# Editing an antibody Fv against a bacterial DUF2958 protein

The target, a bacterial DUF2958 domain-containing protein: MKLLTAADRRALPALYAQESRGYDAVAYVKFFDPCGAATWYITEFDGDDILFGLCDLGFGEPELGYVNLSELQAVRGPLGLGVERDLYWTPRALRECAVSGVLR

The starting antibody Fv: VH: EVQLVESGGGLVQPGGSLRLSCAASGFTLSSYAIHWVRQAPGKGLEWVASIYSKKGLISYADSVKGRFTISADTSKNTAYLQMNSLRAEDTAVYYCARLEVLEILGVIILRNGMDYWGQGTLVTVSS VL: DIQMTQSPSSLSASVGDRVTITCRASQSIYSKLAWYQQKPGKAPKLLIYSASTLQSGVPSRFSGSRSGTDFTLTISSLQPEDFATYYCQQYFRFRATFGQGTKVEIK

Let's begin with the site. At its centre was a target strand running from E63 to N68, which met the antibody's CDR-H3 and CDR-L3 loops. Around it lay hydrophobic residues such as W40, F52 and L57, the tyrosines Y16 and Y23, and the glutamates E19, E44 and E71.

I'll label antibody residues heavy or light, numbered sequentially along each chain; unlabelled residues belong to the target. Each variant was built on the running best and compared with it. Nothing was measured: the structures were predicted, and every effect on binding is a computed judgement of the modelled interface.

## Light F94L

Our first variant, light F94L in CDR-L3, ranked worse. The phenylalanine had rested against target Y66, while its backbone hydrogen-bonded to Y16 and Y66. Leucine kept only the bond to Y66, suggesting that the flat ring suited this tyrosine better.

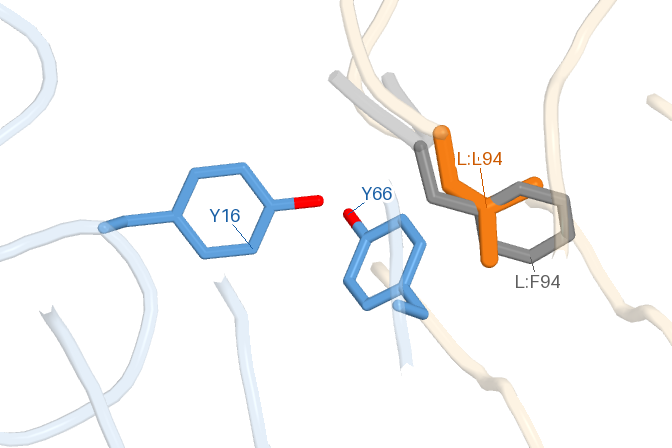
Light F94L beside target Y16 and Y66, with the old side chain gray, the new one orange and target residues blue. Each close-up shows one of several predicted models, with close polar atoms joined by dashes; only those that persist from model to model count as bonds in the text.

## Heavy S59M

With heavy S59M in CDR-H2, the modelled interface deteriorated sharply. Serine had only grazed target Y16, and methionine leaned against it, while light F92 lost E19. Those contacts hardly explain so large a drop, though crowding is possible.

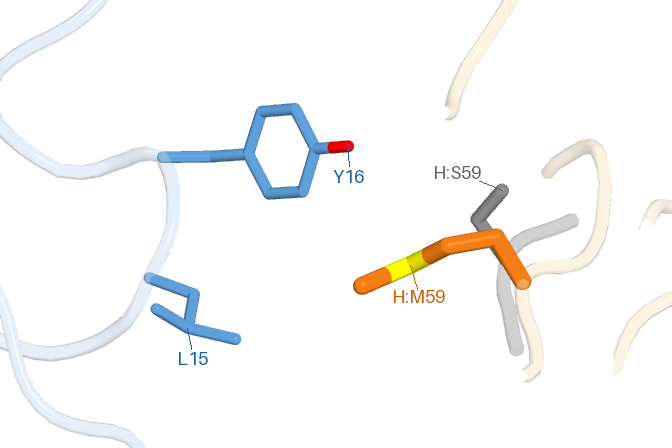
Heavy S59M near target L15 and Y16.

## Heavy K55R and heavy I109L

Heavy K55R in CDR-H2 with heavy I109L in CDR-H3 ranked better and became the running best. Arginine preserved the salt bridge to target E71 and lay against N68, though the backbone hydrogen bond to N68 went. Leucine touched E63, as isoleucine had. Nearby, heavy G106 gained a backbone bond with N68 and heavy L105 reached W40. We can't credit either edit alone.

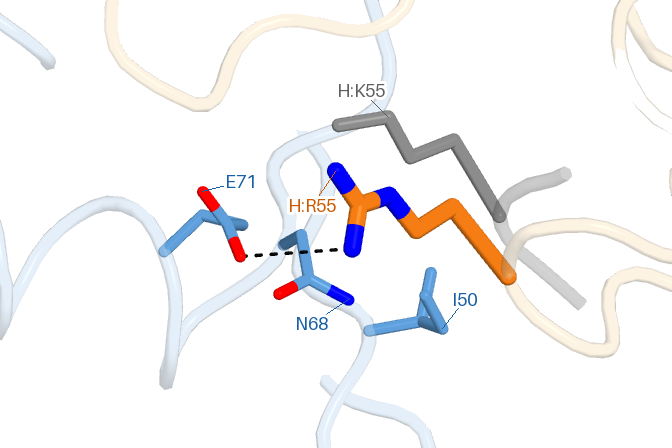
Heavy K55R with target I50, N68 and E71.

## Light R93L

Light R93L in CDR-L3 was predicted to be very harmful. Arginine had touched target Y16, E19 and F52 and formed a salt bridge with E44. Leucine retained only F52. This partly acidic pocket seemed to need both reach and positive charge.

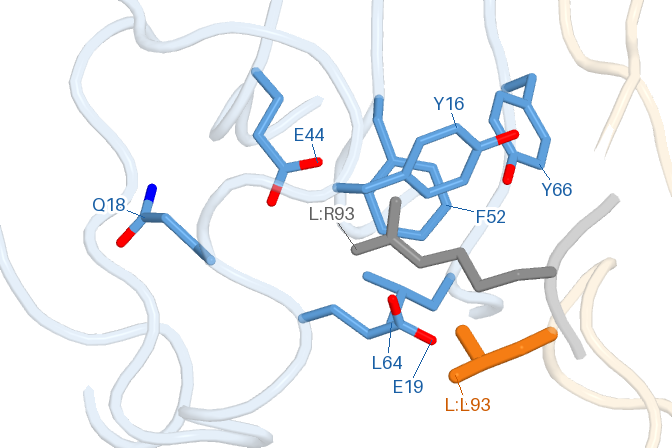
Light R93L among target Y16, E19, E44 and F52.

## Light K32R and light R95V

The interface also deteriorated with light K32R in CDR-L1 and light R95V in CDR-L3. The new arginine kept lysine's salt bridge to target E63 but lost its close packing there. Valine still touched Y16, although it removed a positive charge from an acidic neighbourhood. Either edit could have been responsible.

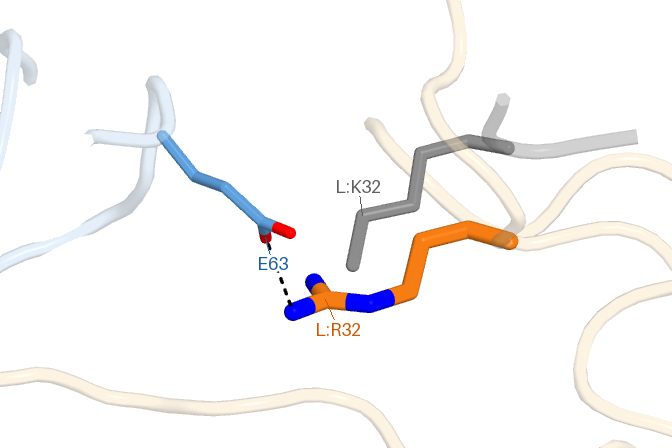
Light K32R facing target E63.

## Heavy V107L and light R95S

Next, heavy V107L in CDR-H3 together with light R95S ranked worse. Valine had nestled among target W40, C55 and L57; leucine met C55 and G65 instead. Serine was too short to do more than brush Y16 and E19. Both edits gave up hydrophobic contact, so the blame is unresolved.

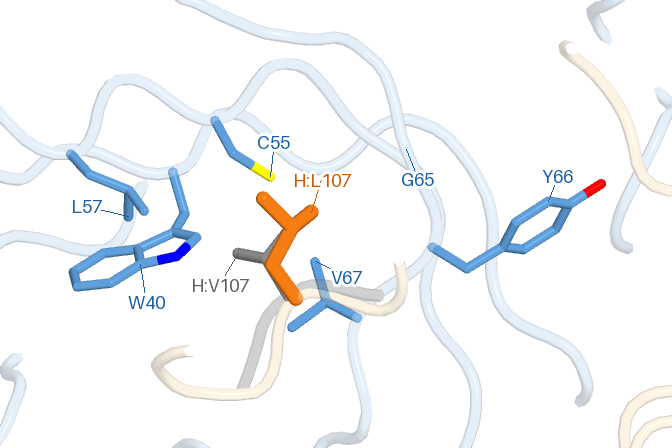
Heavy V107L near target W40, C55, L57 and G65.

## Heavy L110S

Heavy L110S in CDR-H3 was predicted to be harmless, with no gain either. Leucine had scarcely reached target E63, and serine made no lasting contact. This side chain apparently contributed little, and we kept the running best.

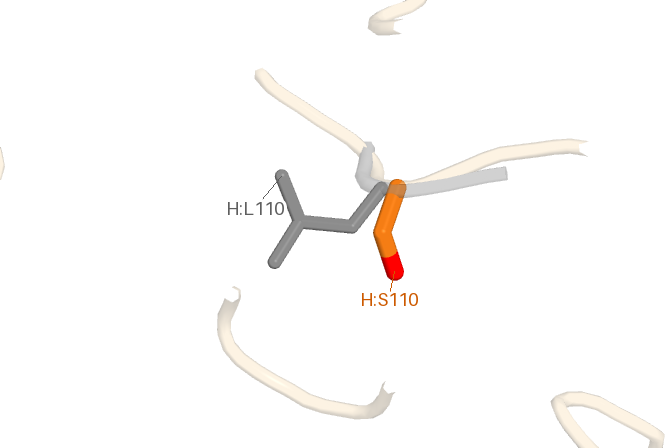
Heavy L110S, with no target residue close enough to be drawn.

## Heavy V107I

On its own, heavy V107I ranked worse. Isoleucine held on to target C55 and L57 but lost W40, as leucine had. One extra carbon may be more than this hollow comfortably accepts.

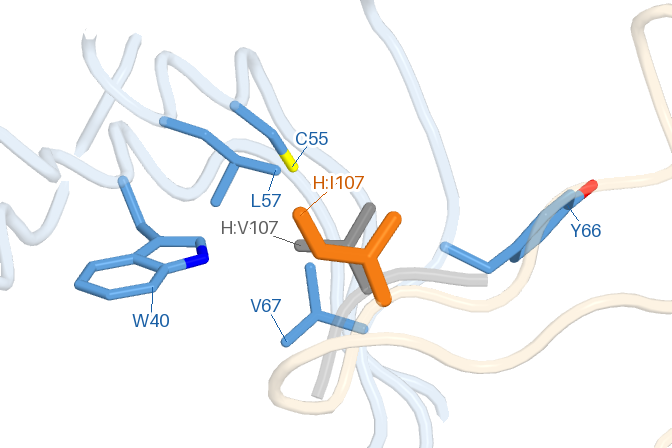
Heavy V107I beside target W40, C55 and L57.

## Heavy L109H and light F94M

The pairing of heavy L109H and light F94M was predicted to be harmful. Histidine added a hydrogen bond to target E63. Methionine stayed against Y66 but lost the backbone bond to it, and heavy G106 lost its bond with N68. That fits a preference for phenylalanine at light 94, without isolating it.

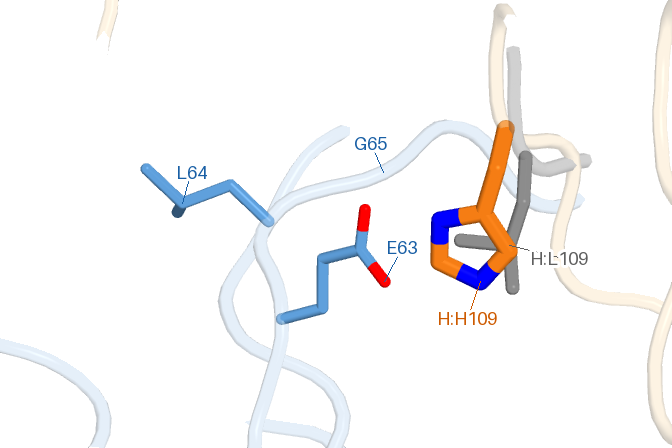
Heavy L109H alongside target E63, L64 and G65.

## Heavy L105F and light Y30W

Heavy L105F in CDR-H3 and light Y30W in CDR-L1 together ranked worse. Phenylalanine kept target L57 but traded W40 and V75 for F59. Tryptophan spread beyond the tyrosine's partners, Y23 and L64, onto L54, P62, E63, V102 and L103. Notice that a wider footprint did not ensure a better design.

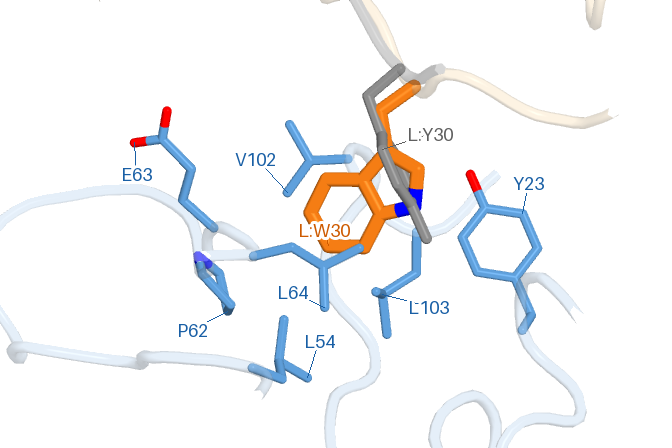
Light Y30W among target Y23, L54, P62, E63, L64, V102 and L103.

## Light R93W

With light R93W, the modelled interface deteriorated. Tryptophan touched target G22, F52 and L64, but abandoned Y16, E19 and the salt bridge to E44. As with leucine, hydrophobic contact apparently couldn't replace what arginine supplied.

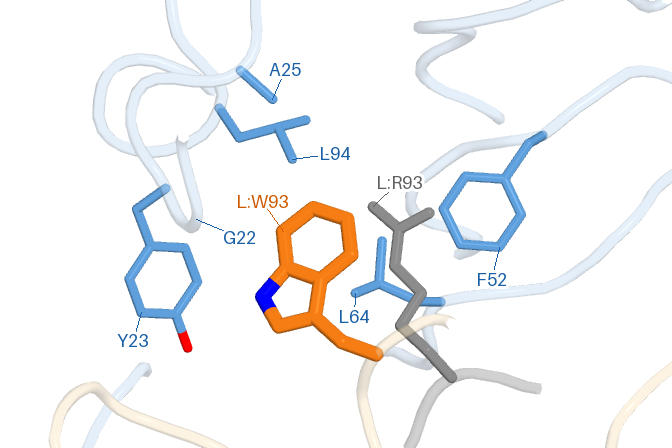
Light R93W near target G22, F52 and L64, with the old binder laid onto the new pose.

## Heavy R55K and heavy G106P

Heavy R55K with heavy G106P in CDR-H3 left the ranking essentially unchanged and was not kept. Lysine maintained the salt bridge to target E71 and restored the backbone bond to N68. Proline, which has no amide hydrogen, lost glycine's own bond with N68 but reached W40, V67, E71 and V75. Meanwhile heavy I104 and heavy L105 shed hydrophobic contacts, so gains and losses may have cancelled.

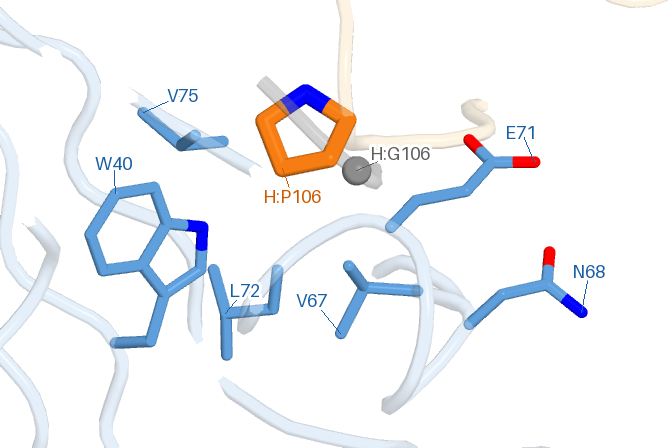
Heavy G106P near target W40, V67, N68, E71 and V75.

## Heavy L109K and light F92L

Combining heavy L109K with light F92L in CDR-L3 was predicted to be neutral, and the running best stood. You might expect lysine to pair with target E63, but it hardly reached the residue that leucine had lain against. At light 92, leucine kept L64 and released F52.

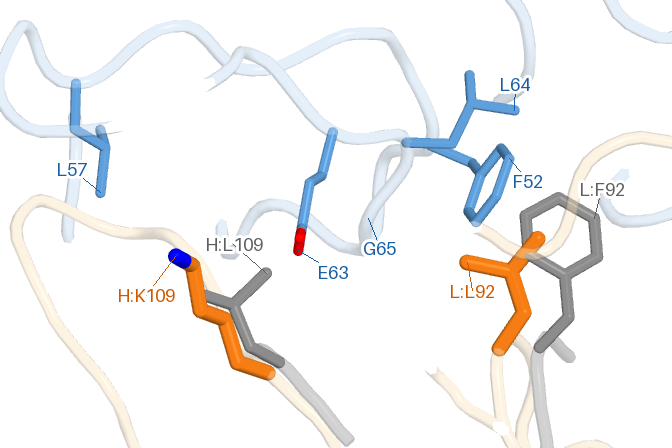
Light F92L and heavy L109K near target F52, E63 and L64.

## Light F92L

Alone, light F92L ranked better and became the running best. Again leucine kept target L64 and lost F52, while light R95 gained a backbone bond to Y16 and heavy L57 moved from Y66 to I50. Perhaps the smaller side chain let CDR-L3 settle. The comparison also suggests that heavy L109K had cancelled this benefit.

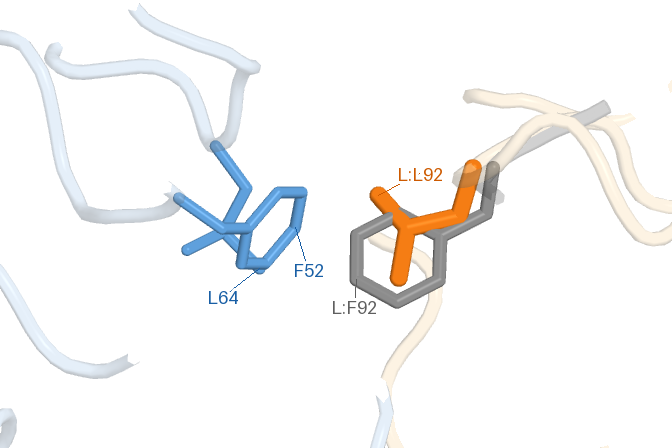
Light F92L beside target F52 and L64.

## Heavy G106V and heavy I108V

The modelled interface improved with heavy G106V and heavy I108V, both in CDR-H3, and both were carried forward. At heavy 106, valine gave up glycine's backbone bond with target N68 but covered V67, E71, L72 and V75. At heavy 108, valine preserved both the backbone pairing and the side-chain contact with Y66. Heavy R55 now bonded to N68, and heavy S59 to Y16. Filling the hydrophobic patch is a plausible explanation, but these edits were never separated.

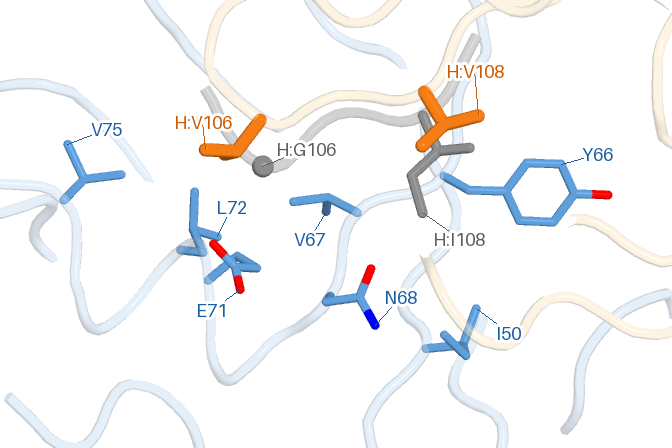
Heavy G106V and heavy I108V against target Y66, V67, E71, L72 and V75.

## Heavy R111H and light S28H

Heavy R111H in CDR-H3 plus light S28H in CDR-L1 ranked worse. The heavy histidine, shorter than arginine and mostly uncharged, lost the salt bridge to target E63 and found no stable partner. The light histidine touched Y23 and L103 but lacked serine's hydrogen bond to Y23. Either polar loss could have mattered.

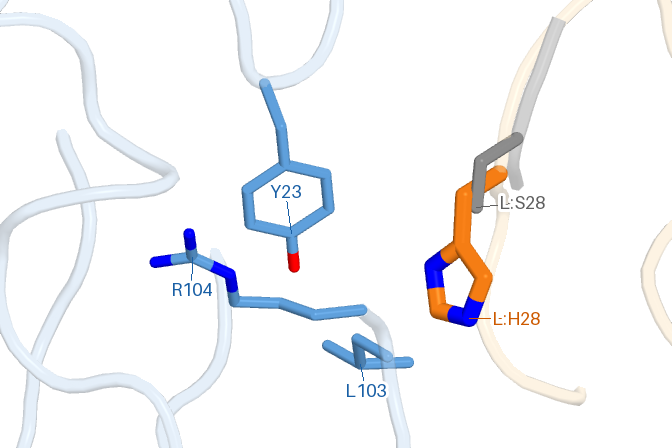
Light S28H near target Y23, L103 and R104.

## Heavy L109Y

Heavy L109Y ranked about level, so leucine stayed. Tyrosine extended beyond target E63 to C55, L57, L64 and G65, while heavy V108 lost its side-chain contact with Y66. There was evidently room for a ring, but no net benefit.

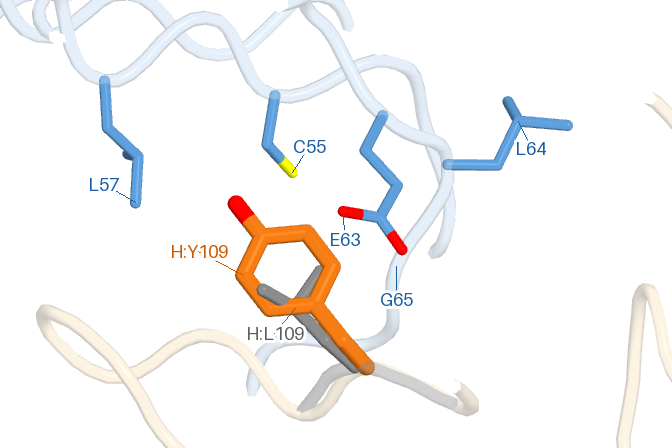
Heavy L109Y over target C55, L57, E63, L64 and G65.

## Heavy L57F and light S28N

Heavy L57F in CDR-H2 with light S28N was predicted to be harmful. Phenylalanine kept leucine's contacts with target I50 and Y66 and added N68. Asparagine hydrogen-bonded to Y23, just as serine had. These contacts don't account for the decline.

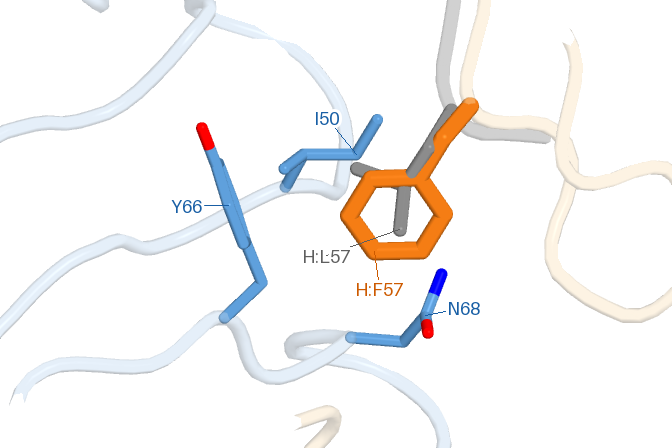
Heavy L57F beside target I50, Y66 and N68.

## What this target wants

The best design overall: VH: EVQLVESGGGLVQPGGSLRLSCAASGFTLSSYAIHWVRQAPGKGLEWVASIYSKRGLISYADSVKGRFTISADTSKNTAYLQMNSLRAEDTAVYYCARLEVLEILVVVLLRNGMDYWGQGTLVTVSS VL: DIQMTQSPSSLSASVGDRVTITCRASQSIYSKLAWYQQKPGKAPKLLIYSASTLQSGVPSRFSGSRSGTDFTLTISSLQPEDFATYYCQQYLRFRATFGQGTKVEIK

It carried heavy K55R, G106V, I108V and I109L, together with light F92L. It ranked far better than the start, and its interface was predicted with confidence.

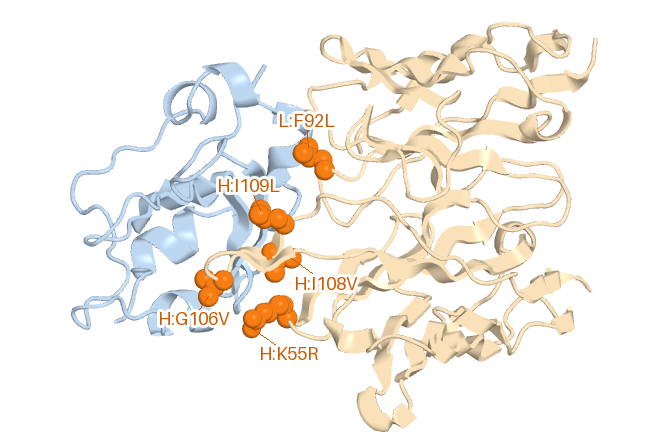
The final complex, with the target pale blue, the binder pale orange and side chains that differ from the start as orange spheres.

So what should you take away? The predictions favor positive side chains facing the target's glutamates. The clearest case is arginine at light 93, reaching E44. Heavy R111 and light K32 flank E63, and arginine or lysine at heavy 55 meets E71.

They also favor modest hydrophobic side chains along the central strand: valine at heavy 106 over V67, L72 and V75, valine at heavy 107 by W40 and C55, and leucine at light 92 on L64. Heavy I104 and heavy L105 cover target L57 and F59. Target Y66 is held by the backbones and side chains of heavy V108 and light F94, where the aromatic ring is preferred. Heavy 109 accepts leucine or tyrosine, and heavy 110 tolerates serine.

The predictions argue against hydrophobic replacements for light R93, methionine at heavy 59, larger side chains at heavy 107 and, less directly, lysine at heavy 109. Above all, they favor matching size and charge to each pocket, since added bulk often reached more of the target without ranking better.